Designing a minibinder against an HTH hxlR-type domain-containing protein

The target is an HTH hxlR-type domain-containing protein from Alphaproteobacteria.

Target sequence: MEVSPALTDPTNPMHADCPGRDVFKLITGRWTLLILWSLKSGTLRFFQIRDQVEGVSERVLSSALKDLCRHGLISRHVEPSVPPKVSYSLTPCGAGLLDVMGQITGWIASELDTIEAAKRRYDES

Starting binder sequence: SFENIEFTEEEDAEFIYFFGALQRGDLERARRAVRSSENPDLKRYMVSFARKQFGVDDFDAEV

The two are predicted to dock like this:
């Protein structure tokens, strides 16, 4: 018996082990947005990112940077020096995500009055 | 001085909306986002962010 192609397709976001689901979880976080934004103007070291992303702890930032690297949204660079200099930059994929997030907020702006009216109707019922 | 400030998921969404308004240059919507926020820490964070990242000082009166 053959399992439905949609249920075994790893690109289907409804699939339990879908790599795209991991991406959705990553991109809905404020830290992802702020880290990618901090790198928009160029390559930065860890402490520079931390200084631009106000309120993030070093533990959270370290974990987020590893995760963003794993997903190919940023690149980690090691410069030859003593000690080695580590820095981060956006990949084309990461820059593309910033653009998509801008489009999402634009859609919200265009529909905000409609959404708020619907919420009022719901809350008044 | 924003160390250890945590925002709810709804407050994160407020910030993301505010950020998008700034990114598009829609200062009026950004100002309304600051004014309408009910969390003083989030308001201060938004104002600080706009000043530092976008060079915009327009929002101090909204805090």
């Amino acid at each position: 018996m053959e399992v439905s192609p949609a249920l075994t397709d790893p690109t289907n976001p409804m699939h339990a082990d879908c790599p795209g689901r991991d991406v959705f979880k990553l991109i809905t976080g404020r830290w992802t947005l702020l880290i990618l934004w901090s790198l928009k103007s160029g390559t930065l070291r860890f402490f520079q990112i931390r200084d631009q992303v106000e309120g993030v702890s070093e533990r959270v930032l370290s974990s987020a940077l590893k995760d963003l690297c794993r997903h190919g949204l940023i690149s980690r660079h090691v410069e030859p020096s003593v000690p080695p200099k580590v820095s981060y930059s956006l990949t084309p994929c990461g820059a593309g995500l910033l653009d998509v997030m801008g489009q999402i907020t634009g859609w919200i702006a265009s529909e905000l009055d409609t959404i708020e009216a619907a919420k009022r109707r719901y809350d008044e019922s | 001085s924003f160390e250890n400030i945590e925002f709810t998921e709804e407050e994160d969404a407020e910030f993301i909306y505010f950020f998008g308004a700034l990114q598009r240059g829609d200062l009026e919507r950004a100002r309304r986002a600051v004014r309408s926020s009910e969390n003083p820490d989030l308001k201060r964070y938004m104002v600080s962010f706009a000043r530092k990242q976008f060079g915009v000082d327009d929002f101090d009166a909204e805090v």

All structures and binding effects described here are computed predictions, not laboratory measurements.

With Phe19→His in place, the binder is predicted to underperform the running best, at this point the starting design, by a wide margin. The binder's Phe19 lies in its first helix, against the target's Leu33 and Trp37. With histidine, the complex cannot be modelled reliably, so there are no new contacts to compare. The smaller, more polar ring probably suits this hydrophobic surface poorly, and Phe19 stays.

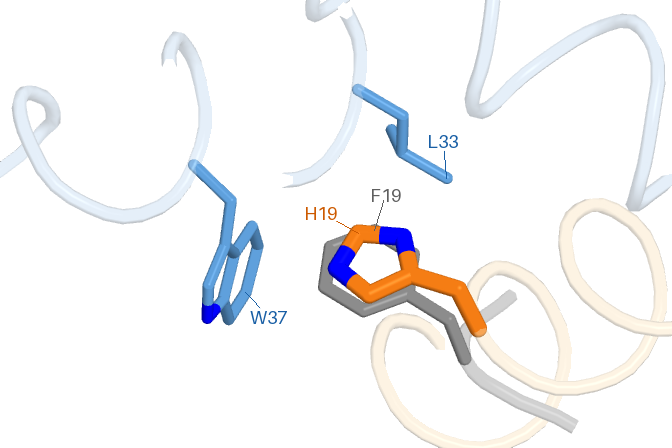
Phe19→His beside the target's Leu33 and Trp37, with the old side chain in gray, the new one in orange and target residues in blue. The close-ups each come from a single predicted structure, whose polar contacts are dashed; the text follows the consensus of the predictions, so the two can differ.

Here Phe7→Tyr + Tyr17→Pro + Phe19→Leu is examined. Predicted binding is greatly diminished. Beforehand, the binder's loop residue Phe7 rests on the target's Arg30, while its Tyr17 covers the target's Ile108 and Leu112. Afterwards, the binder again has no trustworthy placement. Proline lacks the backbone NH that a helix needs, making it a natural suspect, but the other mutations could also contribute. None is kept.

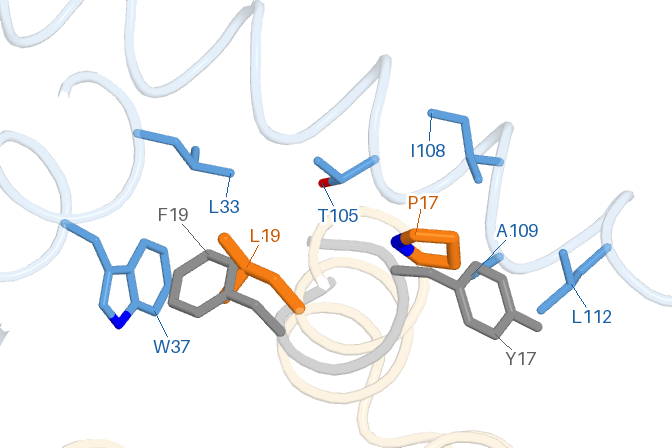
Tyr17→Pro and Phe19→Leu with the target's Leu33, Trp37, Ile108 and Leu112.

Phe2→Leu, when placed in the running best, leaves predicted binding about where it was. In a loop near the binder's N terminus, Phe2 leans on the target's Glu54, whereas leucine only grazes the neighboring Gly55. The binder's Tyr45 also gains a hydrogen bond to the target's Arg30. The ring at position 2 seems dispensable, but with no clear gain, Phe2 remains.

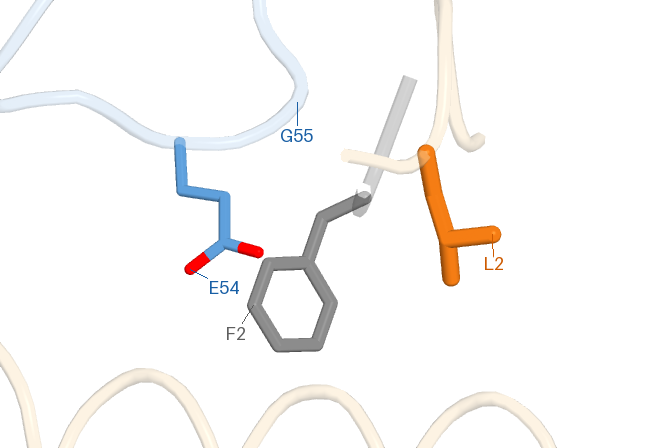
Phe2→Leu near the target's Glu54 and Gly55.

The Arg29→Phe variant's affinity for the target is estimated to be higher than that of the running best. Arg29, in the binder's second helix, touches the target's Ala109 and hydrogen bonds to its backbone. Phenylalanine gives up that bond but contacts both Ala109 and Leu112, and these nonpolar side chains plausibly favor a ring over a flexible, charged partner. Elsewhere, the binder's Gln23 bonds to the backbone of the target's Leu98, and its Gln53 settles against the target's Trp37. This variant becomes the running best.

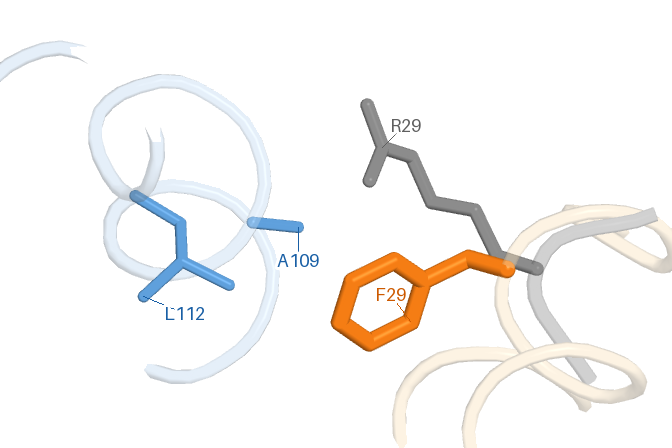
Arg29→Phe beside the target's Ala109 and Leu112.

With Phe49→Asn in place, the binder is predicted to far outperform the running best. Phe49, in the binder's third helix, contacts the target's Leu34 and Trp37, while asparagine instead hydrogen bonds to the target's Glu54. The neighbors adjust too: the binder's Phe19 reaches the target's Leu34, and its Tyr45 lies against and bonds to the target's Arg30. Some polar contacts disappear, including the salt bridge from the binder's Lys52 to the target's Glu54. One reading is that removing a bulky ring lets the surrounding side chains fit better. Asn49 is carried forward.

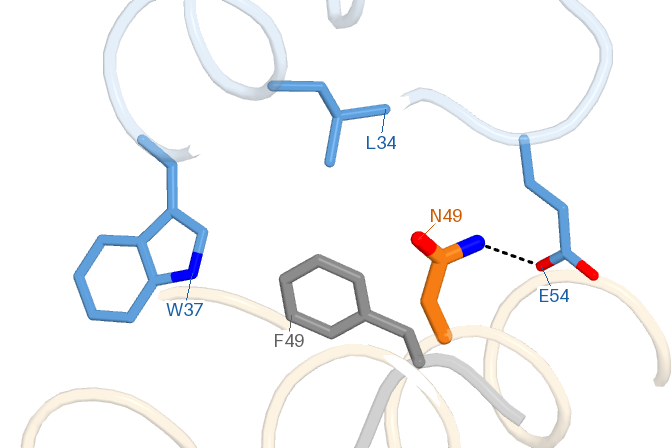
Phe49→Asn with the target's Leu34, Trp37 and Glu54.

Here Ile5→Arg is examined. Binding is expected to be diminished by it. This binder loop position hydrogen bonds to the target's Arg30 through its backbone, with either side chain, and the binder's Asn4 gains a bond to the target's Ser57. These contacts do not explain the decline, and Ile5 stays.

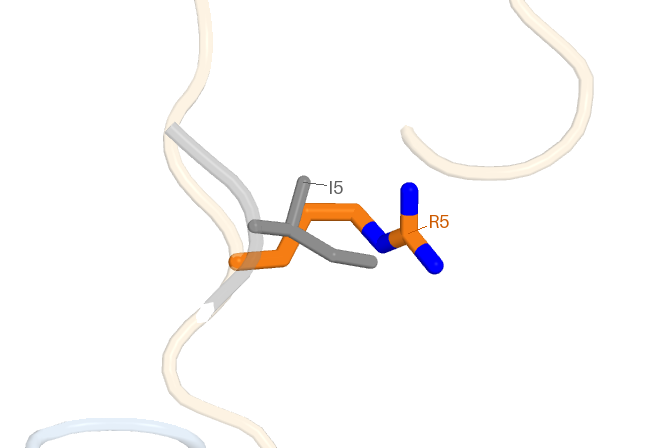
Ile5→Arg, with no target residue close enough to be drawn.

Phe7→Tyr + Arg24→Met + Gln53→Thr, when placed in the running best, shifts predicted binding sharply for the worse. The binder's Tyr7 still meets the target's Arg30, but its Asp12 and Tyr45 no longer rest against that residue. In the first helix, Met24 touches the target's Thr105 and Gly106 without arginine's hydrogen bond to Thr105. In the third, the short Thr53 scarcely reaches the target's Trp37 and loses glutamine's bond to the backbone of the target's Gln52. Several sites loosen together, so no single mutation can be blamed, and all are dropped.

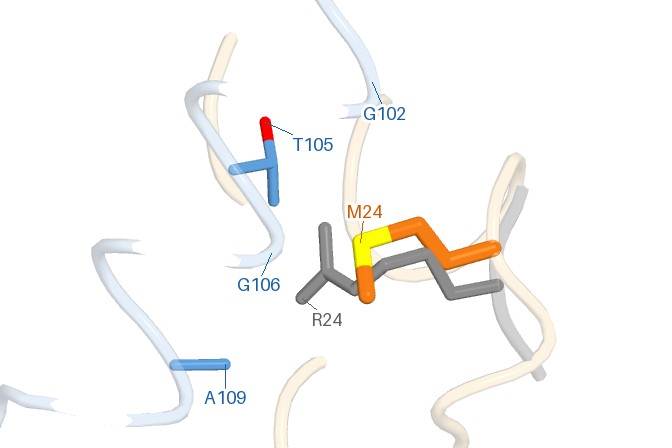
Arg24→Met near the target's Gly102, Thr105, Gly106 and Ala109.

The Phe29→Arg + Arg32→Ala + Asn49→Phe variant's affinity is estimated to be much lower than that of the running best. The binder's Arg29 recovers its bond to the backbone of the target's Ala109 but leaves Leu112, and its Ala32 cannot keep arginine's salt bridge to the target's Asp113. As the binder's Phe49 returns to the target's Leu34 and Trp37, its Phe19 loses Leu34 and its Tyr45 loses the bond to the target's Arg30. Undoing both earlier gains could account for the result, leaving the cost of Ala32 unknown. The running best is unchanged.

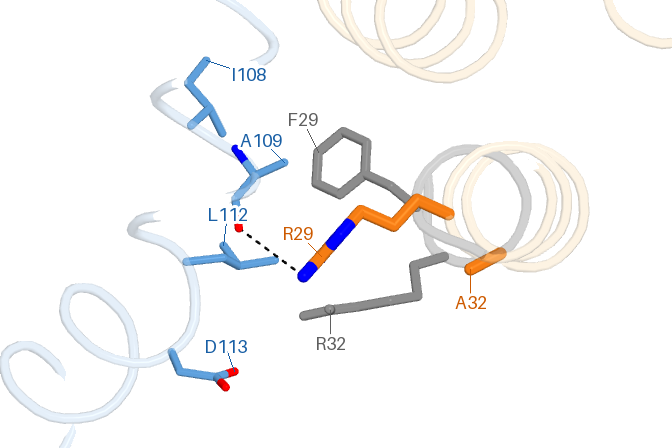
Phe29→Arg and Arg32→Ala with the target's Ala109, Leu112 and Asp113.

With Ala13→Leu + Tyr17→Phe + Gln53→Ile in place, the binder is predicted to outperform the running best. In the binder's first helix, Leu13 reaches the target's Thr28, where alanine has no lasting contact, and Phe17 adds the target's Thr105 to the existing contact with Ile108. The binder's Ile53 stays against the target's Trp37 without glutamine's hydrogen bond, and its Ile16 gains the target's Gly29. Broader nonpolar contact seems to outweigh lost polar links, including those from the binder's Arg24 and Arg32 to the target's Thr105 and Asp113, respectively. The credit belongs to the set, which is carried forward whole.

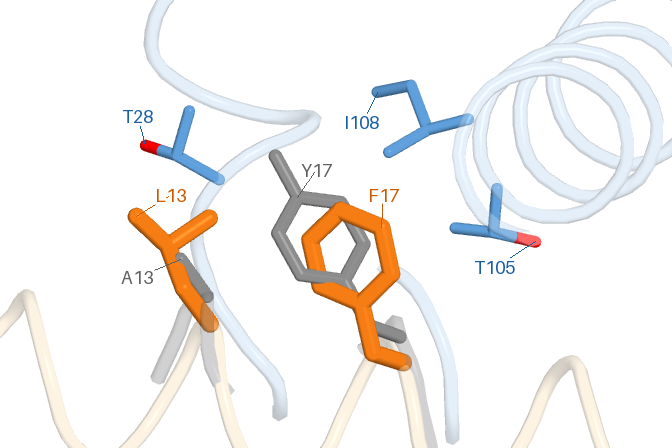
Ala13→Leu and Tyr17→Phe with the target's Thr28, Thr105 and Ile108.

Here Gln23→Glu is examined. Predicted binding is severely diminished by it. Both side chains, in the binder's first helix, lie against the target's Trp37. Glutamate adds a salt bridge to the target's Lys40 but also brings negative charge close to the target's Asp99, and that repulsion may outweigh the attraction. Further along the helix, the binder's Leu13 and Ile16 lose the target's Thr28. A new salt bridge has to be judged with its neighbors, and Gln23 stays.

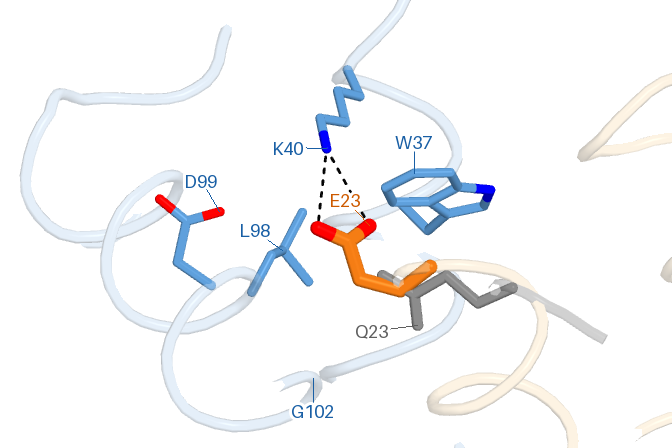
Gln23→Glu among the target's Trp37, Lys40 and Asp99.

Ala21→Leu, when placed in the running best, shifts predicted binding unfavorably. Ala21, in the binder's first helix, has no persistent target contact, and leucine only brushes the target's Ala109. The binder's Phe29 regains contact with the target's Leu112, so the contacts offer no clear cause for the decline. Ala21 is retained.

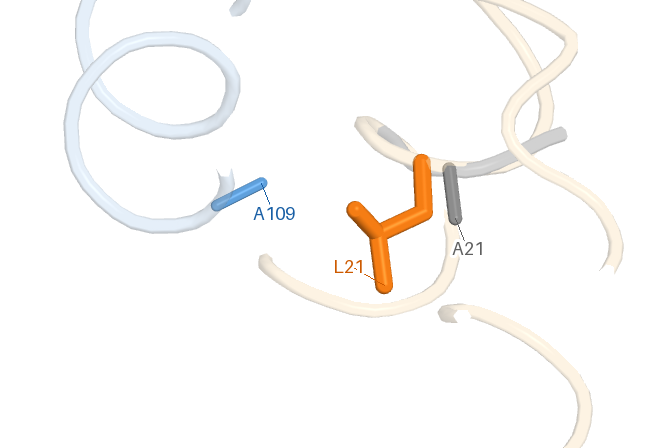
Ala21→Leu near the target's Ala109.

The Phe15→Thr + Lys52→Arg + Ile53→Gln variant's affinity is estimated to be far below that of the running best. The binder's Phe15 spans the target's Arg30 and Leu34, whereas threonine holds neither, and the adjacent Ile16 loses the target's Gly29 and Arg30. In the binder's third helix, Arg52 adds a salt bridge to the target's Glu54, and Gln53 bonds to the backbone of the target's Leu34. These polar additions apparently cannot replace the first helix's lost packing, although the mutations are not separated here. None is adopted.

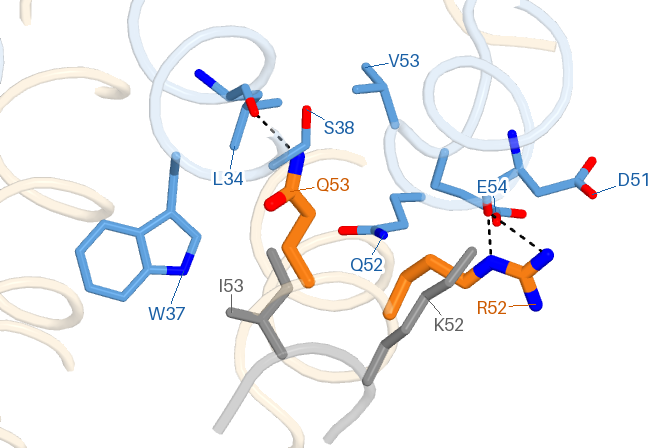
Lys52→Arg and Ile53→Gln with the target's Leu34, Trp37, Asp51, Gln52 and Glu54.

With Ile5→Leu in place, the binder is predicted to roughly match the running best. Both residues make only glancing contact with the target's Arg30. This loop position seems to tolerate a similar hydrophobic side chain better than it does arginine, and Ile5 remains.

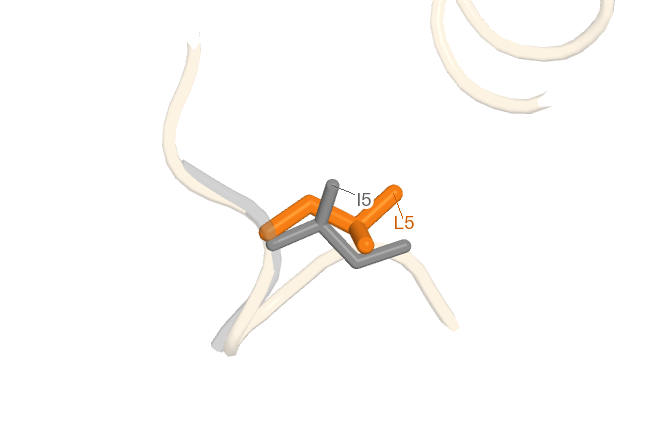
Ile5→Leu, with no target residue near enough to appear.

Here Asp26→Glu is examined. Modelled binding is diminished by it. Asp26, in the loop between the binder's first and second helices, makes no stable target contact, and the longer glutamate just skims the target's Ala109. The binder's Phe29 and Arg32 regain the target's Leu112 and Asp113, respectively, while its Ile16 loses the target's Gly29. These mixed changes leave the cause unclear, and Asp26 stays.

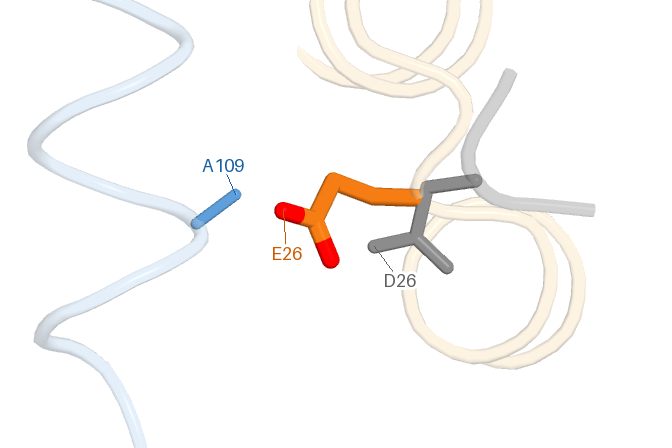
Asp26→Glu near the target's Ala109.

Leu13→Ala + Ala21→Leu + Asn49→Phe, when placed in the running best, shifts predicted binding strongly downward. The binder's Ala13 no longer reaches the target's Thr28, its Leu21 meets the target's Thr105, and its Ile16 loses the target's Thr28 and Gly29. The binder's Asn49, by now only lightly touching the target's Leu34 and Glu54, gives way to a ring against Leu34. Asparagine's advantage may therefore owe more to its size than to a particular bond. Leu21 and Phe49 have each fared worse in single comparisons, so the share due to Ala13 is uncertain. The set is discarded.

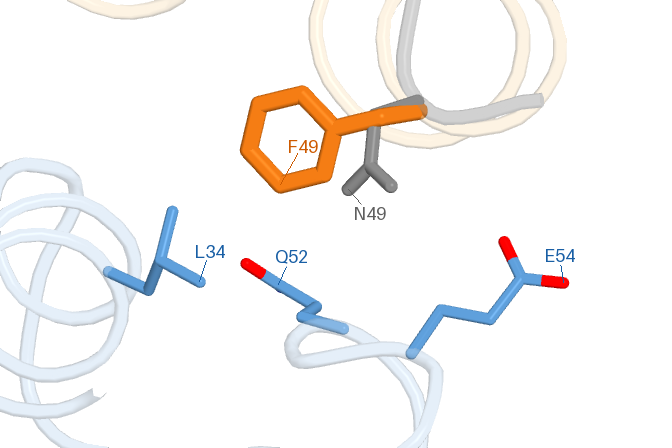
Asn49→Phe with the target's Leu34, Gln52 and Glu54.

The Phe7→Tyr + Leu13→Thr + Arg24→Leu variant's affinity is estimated to be much lower than that of the running best. The original binder residues contact the target's Arg30, Thr28 and Gly106, respectively, but the variant yields no dependable model of the complex. Every variant carrying Tyr7 or replacing Arg24 fares badly, yet always alongside other mutations, so neither change is shown to be the cause. These mutations are not kept.

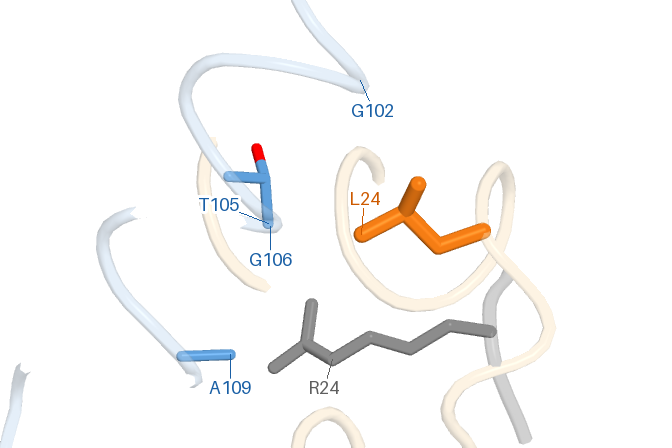
Arg24→Leu near the target's Gly102, Thr105, Gly106 and Ala109.

The overall best design carries Ala13→Leu + Tyr17→Phe + Arg29→Phe + Phe49→Asn + Gln53→Ile. It is predicted to bind far better than the starting design, and its interface is modelled with confidence.

Final binder sequence: SFENIEFTEEEDLEFIFFFGALQRGDLEFARRAVRSSENPDLKRYMVSNARKIFGVDDFDAEV

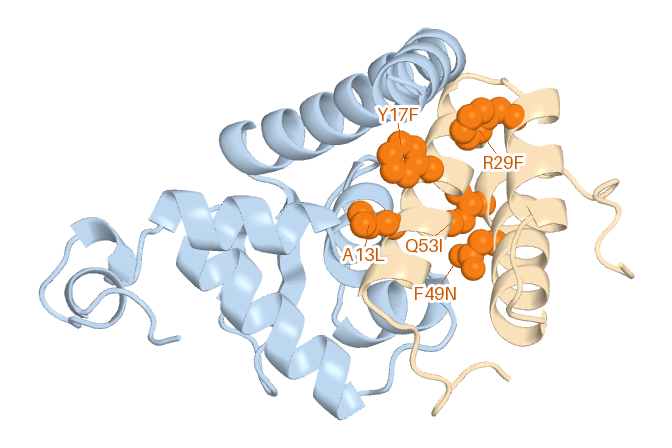
The whole final complex, with the target in pale blue, the binder in pale orange and side chains that differ from the start as orange spheres.

The predictions favor a binder that covers the target's Leu33, Leu34 and Trp37 with hydrophobic side chains, here Phe15, Ile16, Phe19, Ile53 and Phe54. Nonpolar contact extends from the binder's Leu13 to the target's Thr28, and from its Phe17 and Phe29 to the target's helix bearing Thr105, Ile108 and Ala109. Polar partners suit the target's charged residues: the binder's Asp12 and Tyr45 engage Arg30, with Phe7 alongside, and its Tyr45 and Ser48 hydrogen bond to the target's Glu54. The best individual support is for phenylalanine at binder positions 19 and 29, neutral glutamine at 23 and the compact asparagine at 49.

The predictions disfavor histidine at binder position 19, a bulky ring at 49 and negative charge at 23, close to the target's Asp99. They also disfavor arginine at binder position 5, leucine at 21 and glutamate at 26. Throughout, extra salt bridges and hydrogen bonds are a poor guide to predicted binding when the first helix loses its close fit to the target.